# Design review: a minibinder against an Umbelopsis EF-hand protein

The target is an EF-hand domain-containing protein from Umbelopsis.

Target sequence: MAMAHQPLNEFEIEEARECFKTLDPESKGVTATELMEAMRALGKIYSDEDVQRMISSADKHGKGRVDFQDFLALLENQKAKGSHEAAFVEVFEAMDSDKDGSITVQDIANYMASRGERMPEEEIKEMVHAADVSGDGRVNYEEFVKILTPSRINTTTFL

Starting binder sequence: PSLIERLREELKEEARNFIVALAQYVYVEIVRREYYEKNYDDDSEEVREVIEFLERLEELFARKLRRALGKFRAALRELKKAEAAQ

Computed backbone of the complex, before any changes:
Amino acid sequence: MAMAHQPLNEFEIEEARECFKTLDPESKGVTATELMEAMRALGKIYSDEDVQRMISSADKHGKGRVDFQDFLALLENQKAKGSHEAAFVEVFEAMDSDKDGSITVQDIANYMASRGERMPEEEIKEMVHAADVSGDGRVNYEEFVKILTPSRINTTTFL
Amino acid sequence: PSLIERLREELKEEARNFIVALAQYVYVEIVRREYYEKNYDDDSEEVREVIEFLERLEELFARKLRRALGKFRAALRELKKAEAAQ
């Protein structure tokens, strides 16, 4: 059965506004294609009905572009559908460099260094320990998912 | 709850927020790379606009990740300071 529609709270709306301003810095609106790629990048599930809604929204202004209110409505619909499980798997596999089923302190350190942020390994160990993950500075898939999806009913993993 | 207990709970929350921000950033990067690989030889304006769009999105999540790291570091400093005063 379809899940109940849950409105976005004020924090989620503010994050959506920041995201949309980044996507549409000139306030021209966002094309349906750009919106679909954004939703995919945010790990959101969307159906053929959602695609038709995006296209219809883009047409209502005669410019082929979706505005912020249309973006909010889409995010509210996606909130009820939950997280895209394939996204969690793809991230975990990208970070688990030796494919042993765990993301290590070194994996996190290497990834952050590639982005110009040096984190001492002791800092990462403290972070992993503080996050209440079991094990010796390693994060297995179940722990990873638990951190990303604190509630099955109300997902907050992306946005 | 004691000051130390409260600061440990705040550190736990910020550590989890960092892991979430990291996962979000990694996934945006994966999507951008896949789009590049799929469209690397397409010179159309439409493809160029989508690439720029995804680059802006990736930059947004990079900023969110850096903010999350900063909050974690602040929480860790506060806990360490309180533990040293104990």

All structures and binding effects described here are predicted by computation, not measured in a laboratory.

## K12P

The first mutant puts K12P into the binder's first helix, and predicted affinity is about the same. Binder Lys12 lies against target Ala130 and forms a salt bridge with Asp132, whereas proline only grazes Ala130. Binder Arg16 also loses its hydrogen bond to the backbone of target Ala131. These polar contacts appear dispensable, and the starting design remains the incumbent.

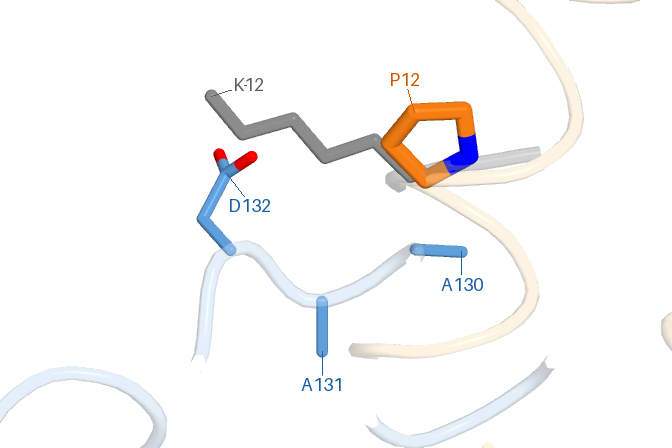
K12P beside target Ala130, Ala131 and Asp132, with the old side chain gray, the new one orange and target residues blue. In every panel, a dashed line is a polar contact in that particular model; only those that persist from model to model count as bonds in the text.

## I30Y

With I30Y, computed binding goes down. Both isoleucine and tyrosine rest against target Glu90, so the local contacts do not explain the loss. The larger ring may simply fit this part of the first helix less comfortably, and the binder keeps Ile30.

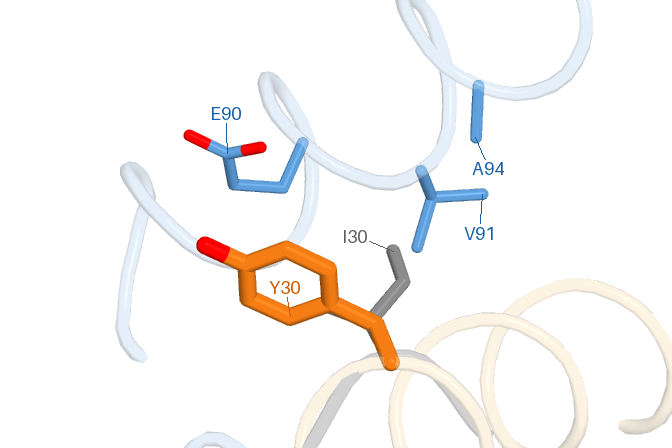
I30Y with target Glu90, Val91 and Ala94.

## K12F/V50Q

Predicted affinity is lower for K12F/V50Q, which changes both helices. Binder Phe12 touches target Ala130 and Ala131 but gives up the Asp132 salt bridge, while binder Gln50, like the valine before it, only brushes target Thr33 and Glu34. K12P loses the same bridge without penalty, so the aromatic bulk or the polar glutamine is a likelier cause, though this mutant cannot separate them.

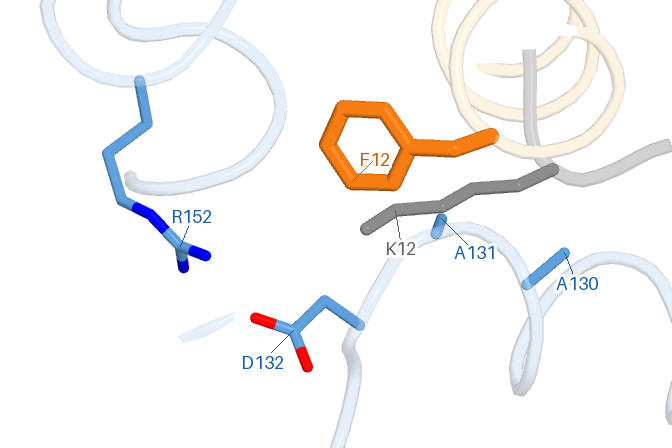
K12F with target Ala130, Ala131, Asp132 and Arg152.

## V26A/E29S

Shortening two first-helix side chains with V26A/E29S leaves computed binding essentially unchanged. Binder Ala26 retains target Val91 and Tyr111 but no longer reaches Met95. Binder Ser29 loses the glutamate's hydrogen bond to target Tyr111 and its salt bridge with Arg115. Either these contacts contribute little, or new polar links compensate: binder Glu46 to target Thr33, and binder Glu49 to target Arg65. Neither mutation is kept.

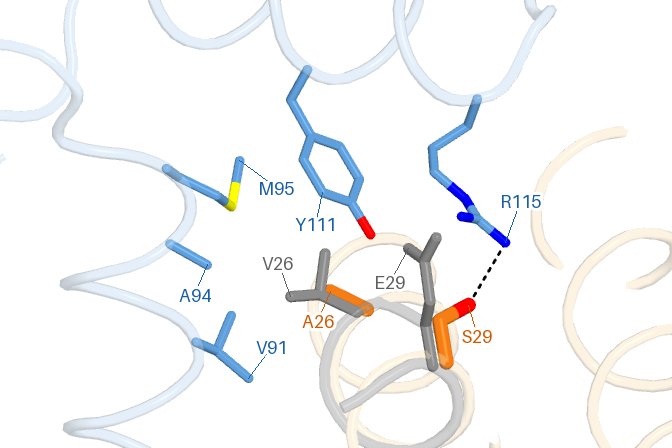
V26A/E29S with target Val91, Ala94, Met95, Tyr111 and Arg115.

## Q24S

The Q24S mutant roughly matches the incumbent in predicted affinity. Binder Gln24, in the first helix, touches target Phe158, and serine touches the neighboring Leu159 instead. The target's C-terminal tail may be adaptable enough to meet either polar side chain. The binder retains its glutamine.

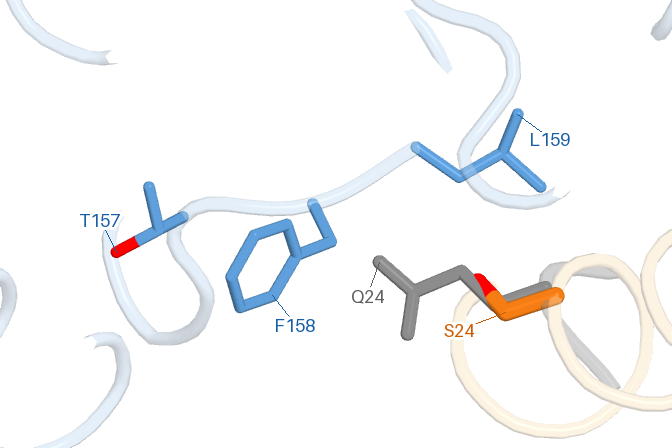
Q24S near target Thr157, Phe158 and Leu159.

## F53L

Computed binding goes up with F53L, in the second helix, and this mutant becomes the incumbent. Binder Phe53 sits among target Leu23, Val30, Glu34 and Ala38, and leucine keeps all of these except Val30. Since no contact is gained, the benefit may come from fit: a smaller, more flexible hydrophobic side chain could settle between the target helices more easily than a rigid ring.

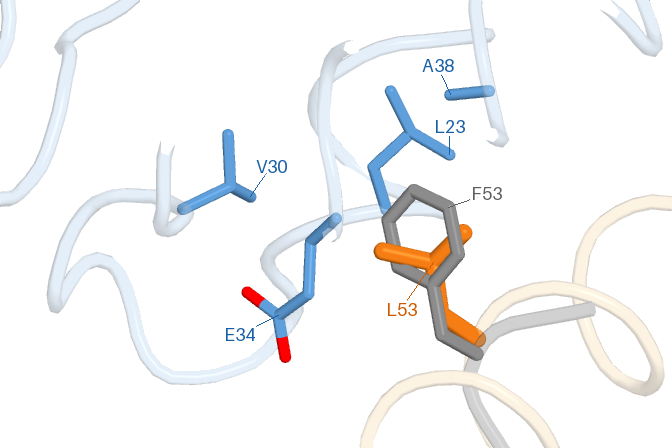
F53L among target Leu23, Val30, Glu34 and Ala38.

## L53P

Changing the same position again, with L53P, makes no appreciable difference to predicted affinity. Proline holds on to target Leu23 and Glu34 but loses Ala38, while binder Val50 gains contact with target Thr33. Proline usually strains a helix, so its tolerance is notable and supports the idea that this site needs little bulk. Binder Leu53 stays.

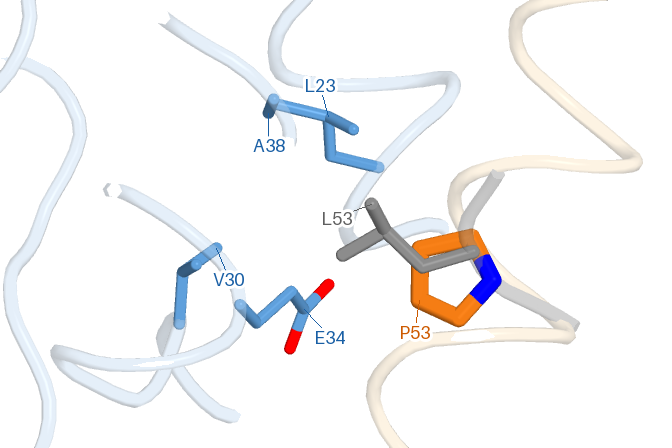
L53P among target Leu23, Val30, Glu34 and Ala38.

## R67N

R67N, farther along the second helix, leaves computed binding where it is. Binder Arg67 forms a salt bridge with target Glu18 in the starting design, but it has no persistent partner in the incumbent, and asparagine finds none either. There seems to be little to lose, and the mutation is not adopted.

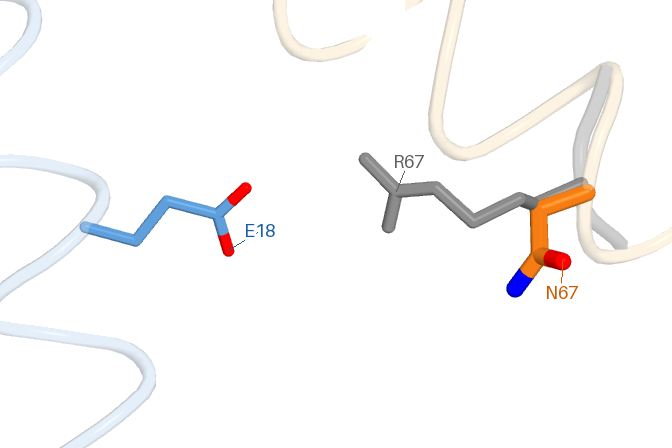
R67N with target Glu18.

## Y35H

Predicted affinity holds steady with Y35H. Tyrosine and histidine at this first-helix position both lie against target Glu37, which suggests that either flat ring can supply the contact. The incumbent stands.

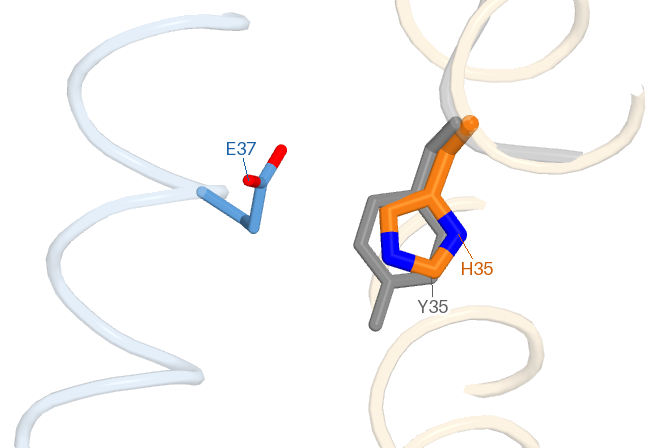
Y35H beside target Glu37.

## E13R/K80R

E13R/K80R places an arginine in each helix, and computed binding is about level with the incumbent's. Binder Glu13 has no lasting target contact, and Arg13 only skims target Ile153 and Thr155. Binder Arg80 preserves the lysine's salt bridge with target Glu126, which binder Phe72 now touches too. The interface changes little, and the pair is set aside.

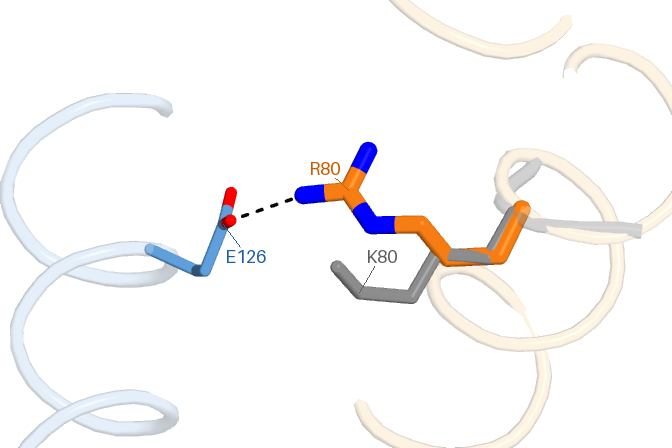
K80R, from the E13R/K80R mutant, with target Glu126.

## L57M

For L57M, in the second helix, predicted affinity is about the same. Binder Leu57 touches target Leu23 and Leu42, and the longer methionine adds Ala38 and Ala41. The cost of ordering a more flexible side chain may offset that wider reach. Leucine is retained.

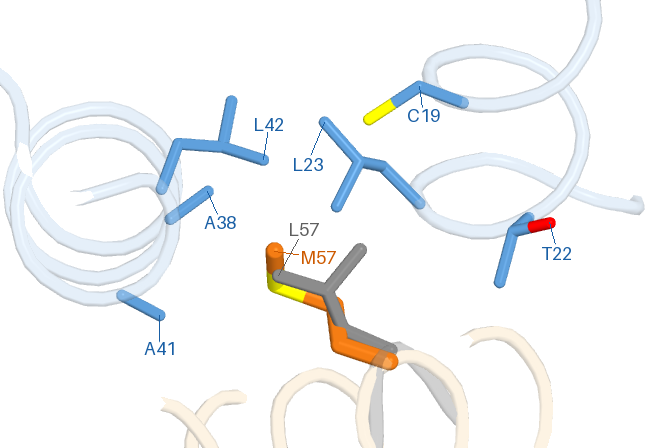
L57M with target Cys19, Thr22, Leu23, Ala38, Ala41 and Leu42.

## A15L/R56V

With A15L/R56V, computed binding goes down sharply. Binder Leu15 faces the same target residues as the alanine, Met127, Ala130 and Ala131, but the binder shifts on the target. Binder Lys12 loses target Asp132, and binder Arg16 loses its hydrogen bond to target Ala131. In the second helix, binder Val56 touches target Cys19 and Leu23 but cannot reproduce the arginine's hydrogen bonds to the backbone of Thr22 and Leu23.

Plausibly, leucine pries open a closely packed spot while valine removes a polar anchor. Their shares of the loss are unknown, and both are discarded.

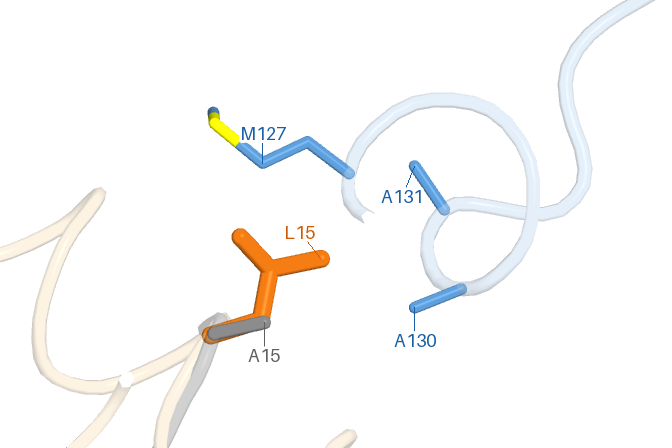
A15L with target Met127, Ala130 and Ala131, the old binder superimposed on the new pose.

## K80R

On its own, K80R gives higher predicted affinity and joins F53L in the incumbent. The salt bridge with target Glu126 persists, perhaps with better geometry from arginine's broad guanidinium group. Elsewhere, binder Gln24 gains a hydrogen bond to the backbone of target Leu159, binder Tyr27 gains one to target Glu90, and binder Val20 meets target Thr157. Binder Leu76 loses touch with target Glu126. Because E13R/K80R brings no gain in the same background, E13R may cancel the benefit.

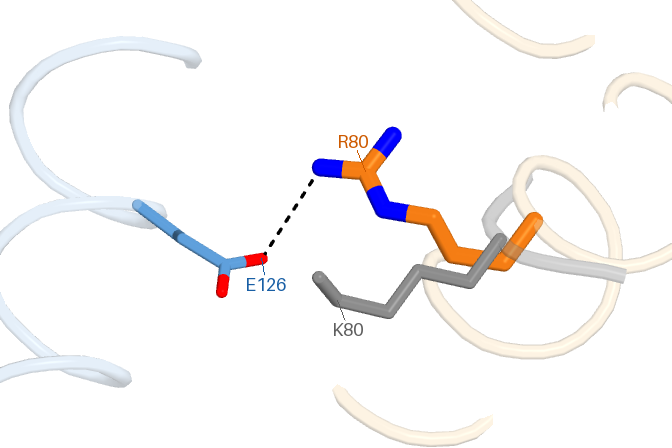
K80R beside target Glu126.

## A23N

Computed binding stays about level with A23N. Binder Ala23 faces target Phe144 and Leu148, and asparagine extends to Phe88 and Val91 as well, while several polar contacts rearrange elsewhere. The pocket apparently has spare room, but burying an amide among hydrophobic residues may cost as much as filling it earns. The alanine stays.

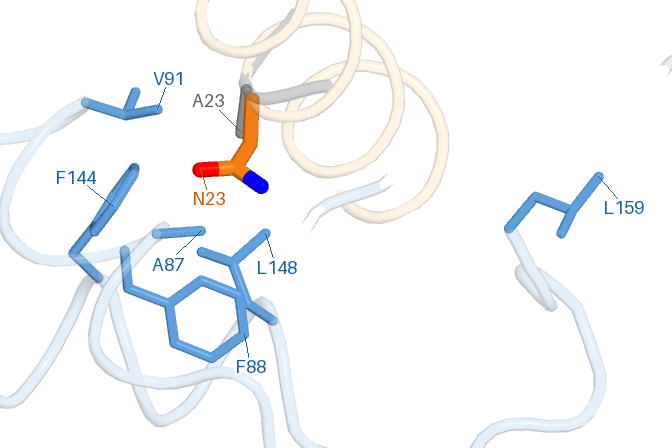
A23N among target Ala87, Phe88, Val91, Phe144, Leu148 and Leu159.

## Y27I/F61P

The Y27I/F61P mutant has lower predicted affinity than the incumbent. Binder Tyr27 spans target Ala41, Gly43, Ala87, Glu90 and Val91 and hydrogen-bonds to Glu90, whereas isoleucine reaches only Ala41 and Val91. Binder Phe61 lies against target Leu42 and Phe158, while proline merely grazes Leu159. Each helix loses aromatic packing, and proline may also distort the second, so the decline cannot be assigned to either mutation alone.

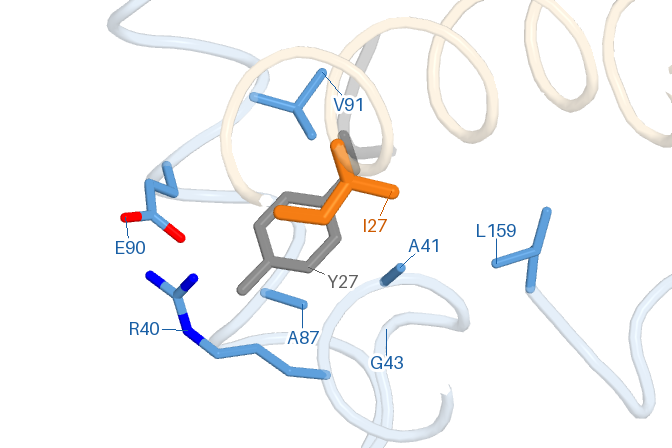
Y27I with target Arg40, Ala41, Gly43, Ala87, Glu90, Val91 and Leu159.

## Y27W

Y27W produces no clear change in computed binding. Tryptophan keeps contact with target Ala87, Glu90 and Val91, and trades Ala41 and Gly43 for Leu42 and Phe158. Its hydrogen bond goes to the backbone of target Leu42 in place of Glu90. Either large aromatic with a hydrogen-bond donor seems to suit this site, and the incumbent keeps tyrosine.

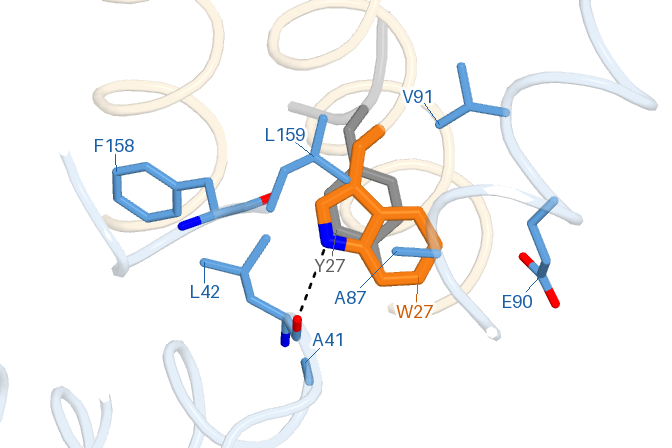
Y27W with target Ala41, Leu42, Ala87, Glu90, Val91, Phe158 and Leu159.

## L54I

Predicted affinity is lower with L54I. Binder Leu54 rests on target Glu37, but isoleucine makes no sustained contact. Hydrogen bonds from binder Gln24 to the target Ala41 backbone and from binder Tyr27 to target Glu90 also disappear. Moving the side-chain branch closer to the backbone may shorten its useful reach and disturb packing between the binder's helices, so leucine remains.

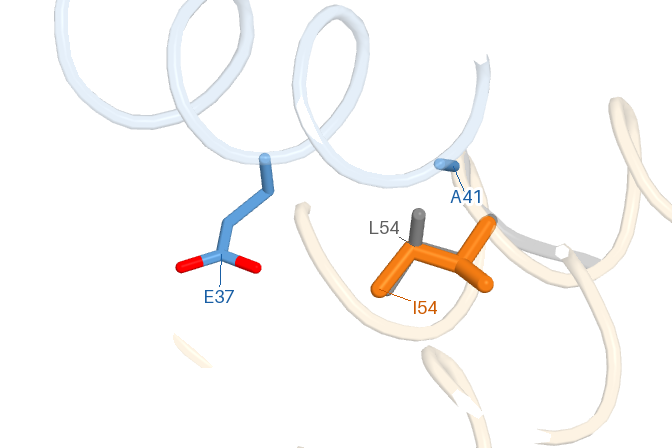
L54I near target Glu37 and Ala41.

## E46Y/L60F

E46Y/L60F adds two aromatics to the second helix, and computed binding goes up, making this mutant the incumbent. Binder Tyr46 gives up the glutamate's hydrogen bond to target Thr33 but spreads across Thr33, Glu34 and Glu37. Binder Phe60 keeps the leucine's contacts with target Glu18, Cys19 and Thr22 and adds Glu15. Binder Gln24 and Tyr27 now hydrogen-bond to the target backbone at Thr155 and Leu42, respectively.

Broader surface coverage and the removal of a negative charge near an acidic patch could both help, though neither mutation is tested alone.

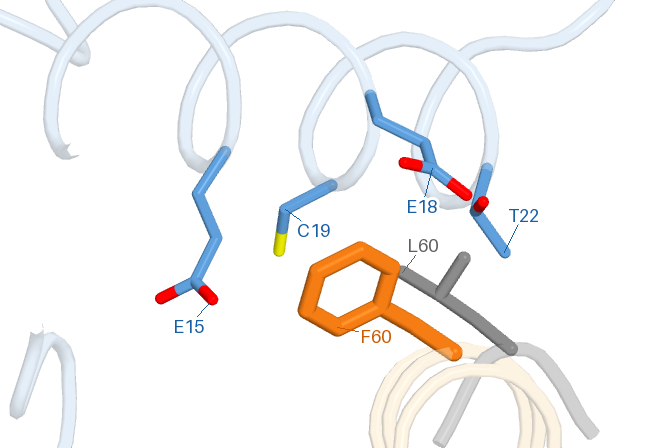
L60F with target Glu15, Glu18, Cys19 and Thr22.

## The final design: E46Y/F53L/L60F/K80R

The best design overall carries E46Y/F53L/L60F/K80R, all in the second helix. Its predicted affinity is far higher than that of the starting design, and its interface is modelled with confidence.

Final binder sequence: PSLIERLREELKEEARNFIVALAQYVYVEIVRREYYEKNYDDDSEYVREVIELLERLEEFFARKLRRALGKFRAALRELRKAEAAQ

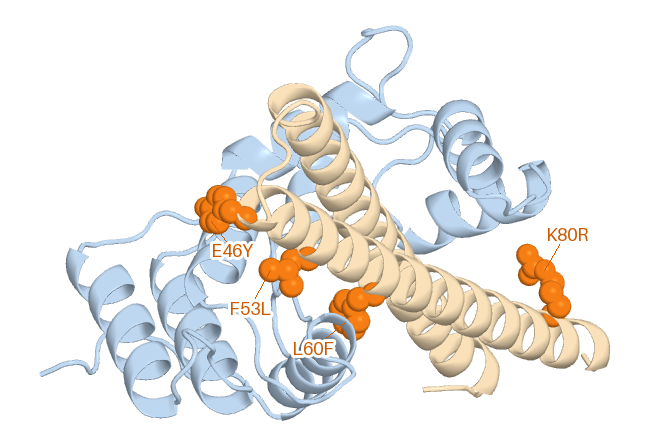
The whole final complex, with the target pale blue, the binder pale orange and side chains that differ from the start shown as orange spheres.

## What this target wants from a binder

The predictions favor a first helix that lays a hydrophobic face along the target's C-terminal half. Binder Ala15, Phe18, Ile19, Leu22 and Ala23 cover a surface that includes target Met95, Met112, Met127, Phe144, Ile147 and Leu148. A small residue looks safest at binder position 15, although the evidence comes from a double mutant. Binder position 27 spans both halves of the target and accepts tyrosine or tryptophan, while position 30 does better with isoleucine than tyrosine.

On the binder's second helix, the predictions favor leucine over phenylalanine at 53, leucine over isoleucine at 54, and the combination of Tyr46 and Phe60 against the target's N-terminal helices. Basic side chains complement the acidic edges of the site: binder Arg63, Lys64 and Arg67 meet target Glu15 and Glu18, binder Arg73 meets target Glu123, and arginine is preferred to lysine at binder position 80, opposite target Glu126.

Computed binding argues most strongly against enlarging binder Ala15 while removing the backbone hydrogen bonds made by Arg56. It also disfavors K12F/V50Q and the joint loss of the binder's Tyr27 and Phe61 rings. Extra contacts alone, as in L57M and A23N, do not ensure higher predicted affinity, so the shape and polarity of a side chain appear to matter more than how far it reaches.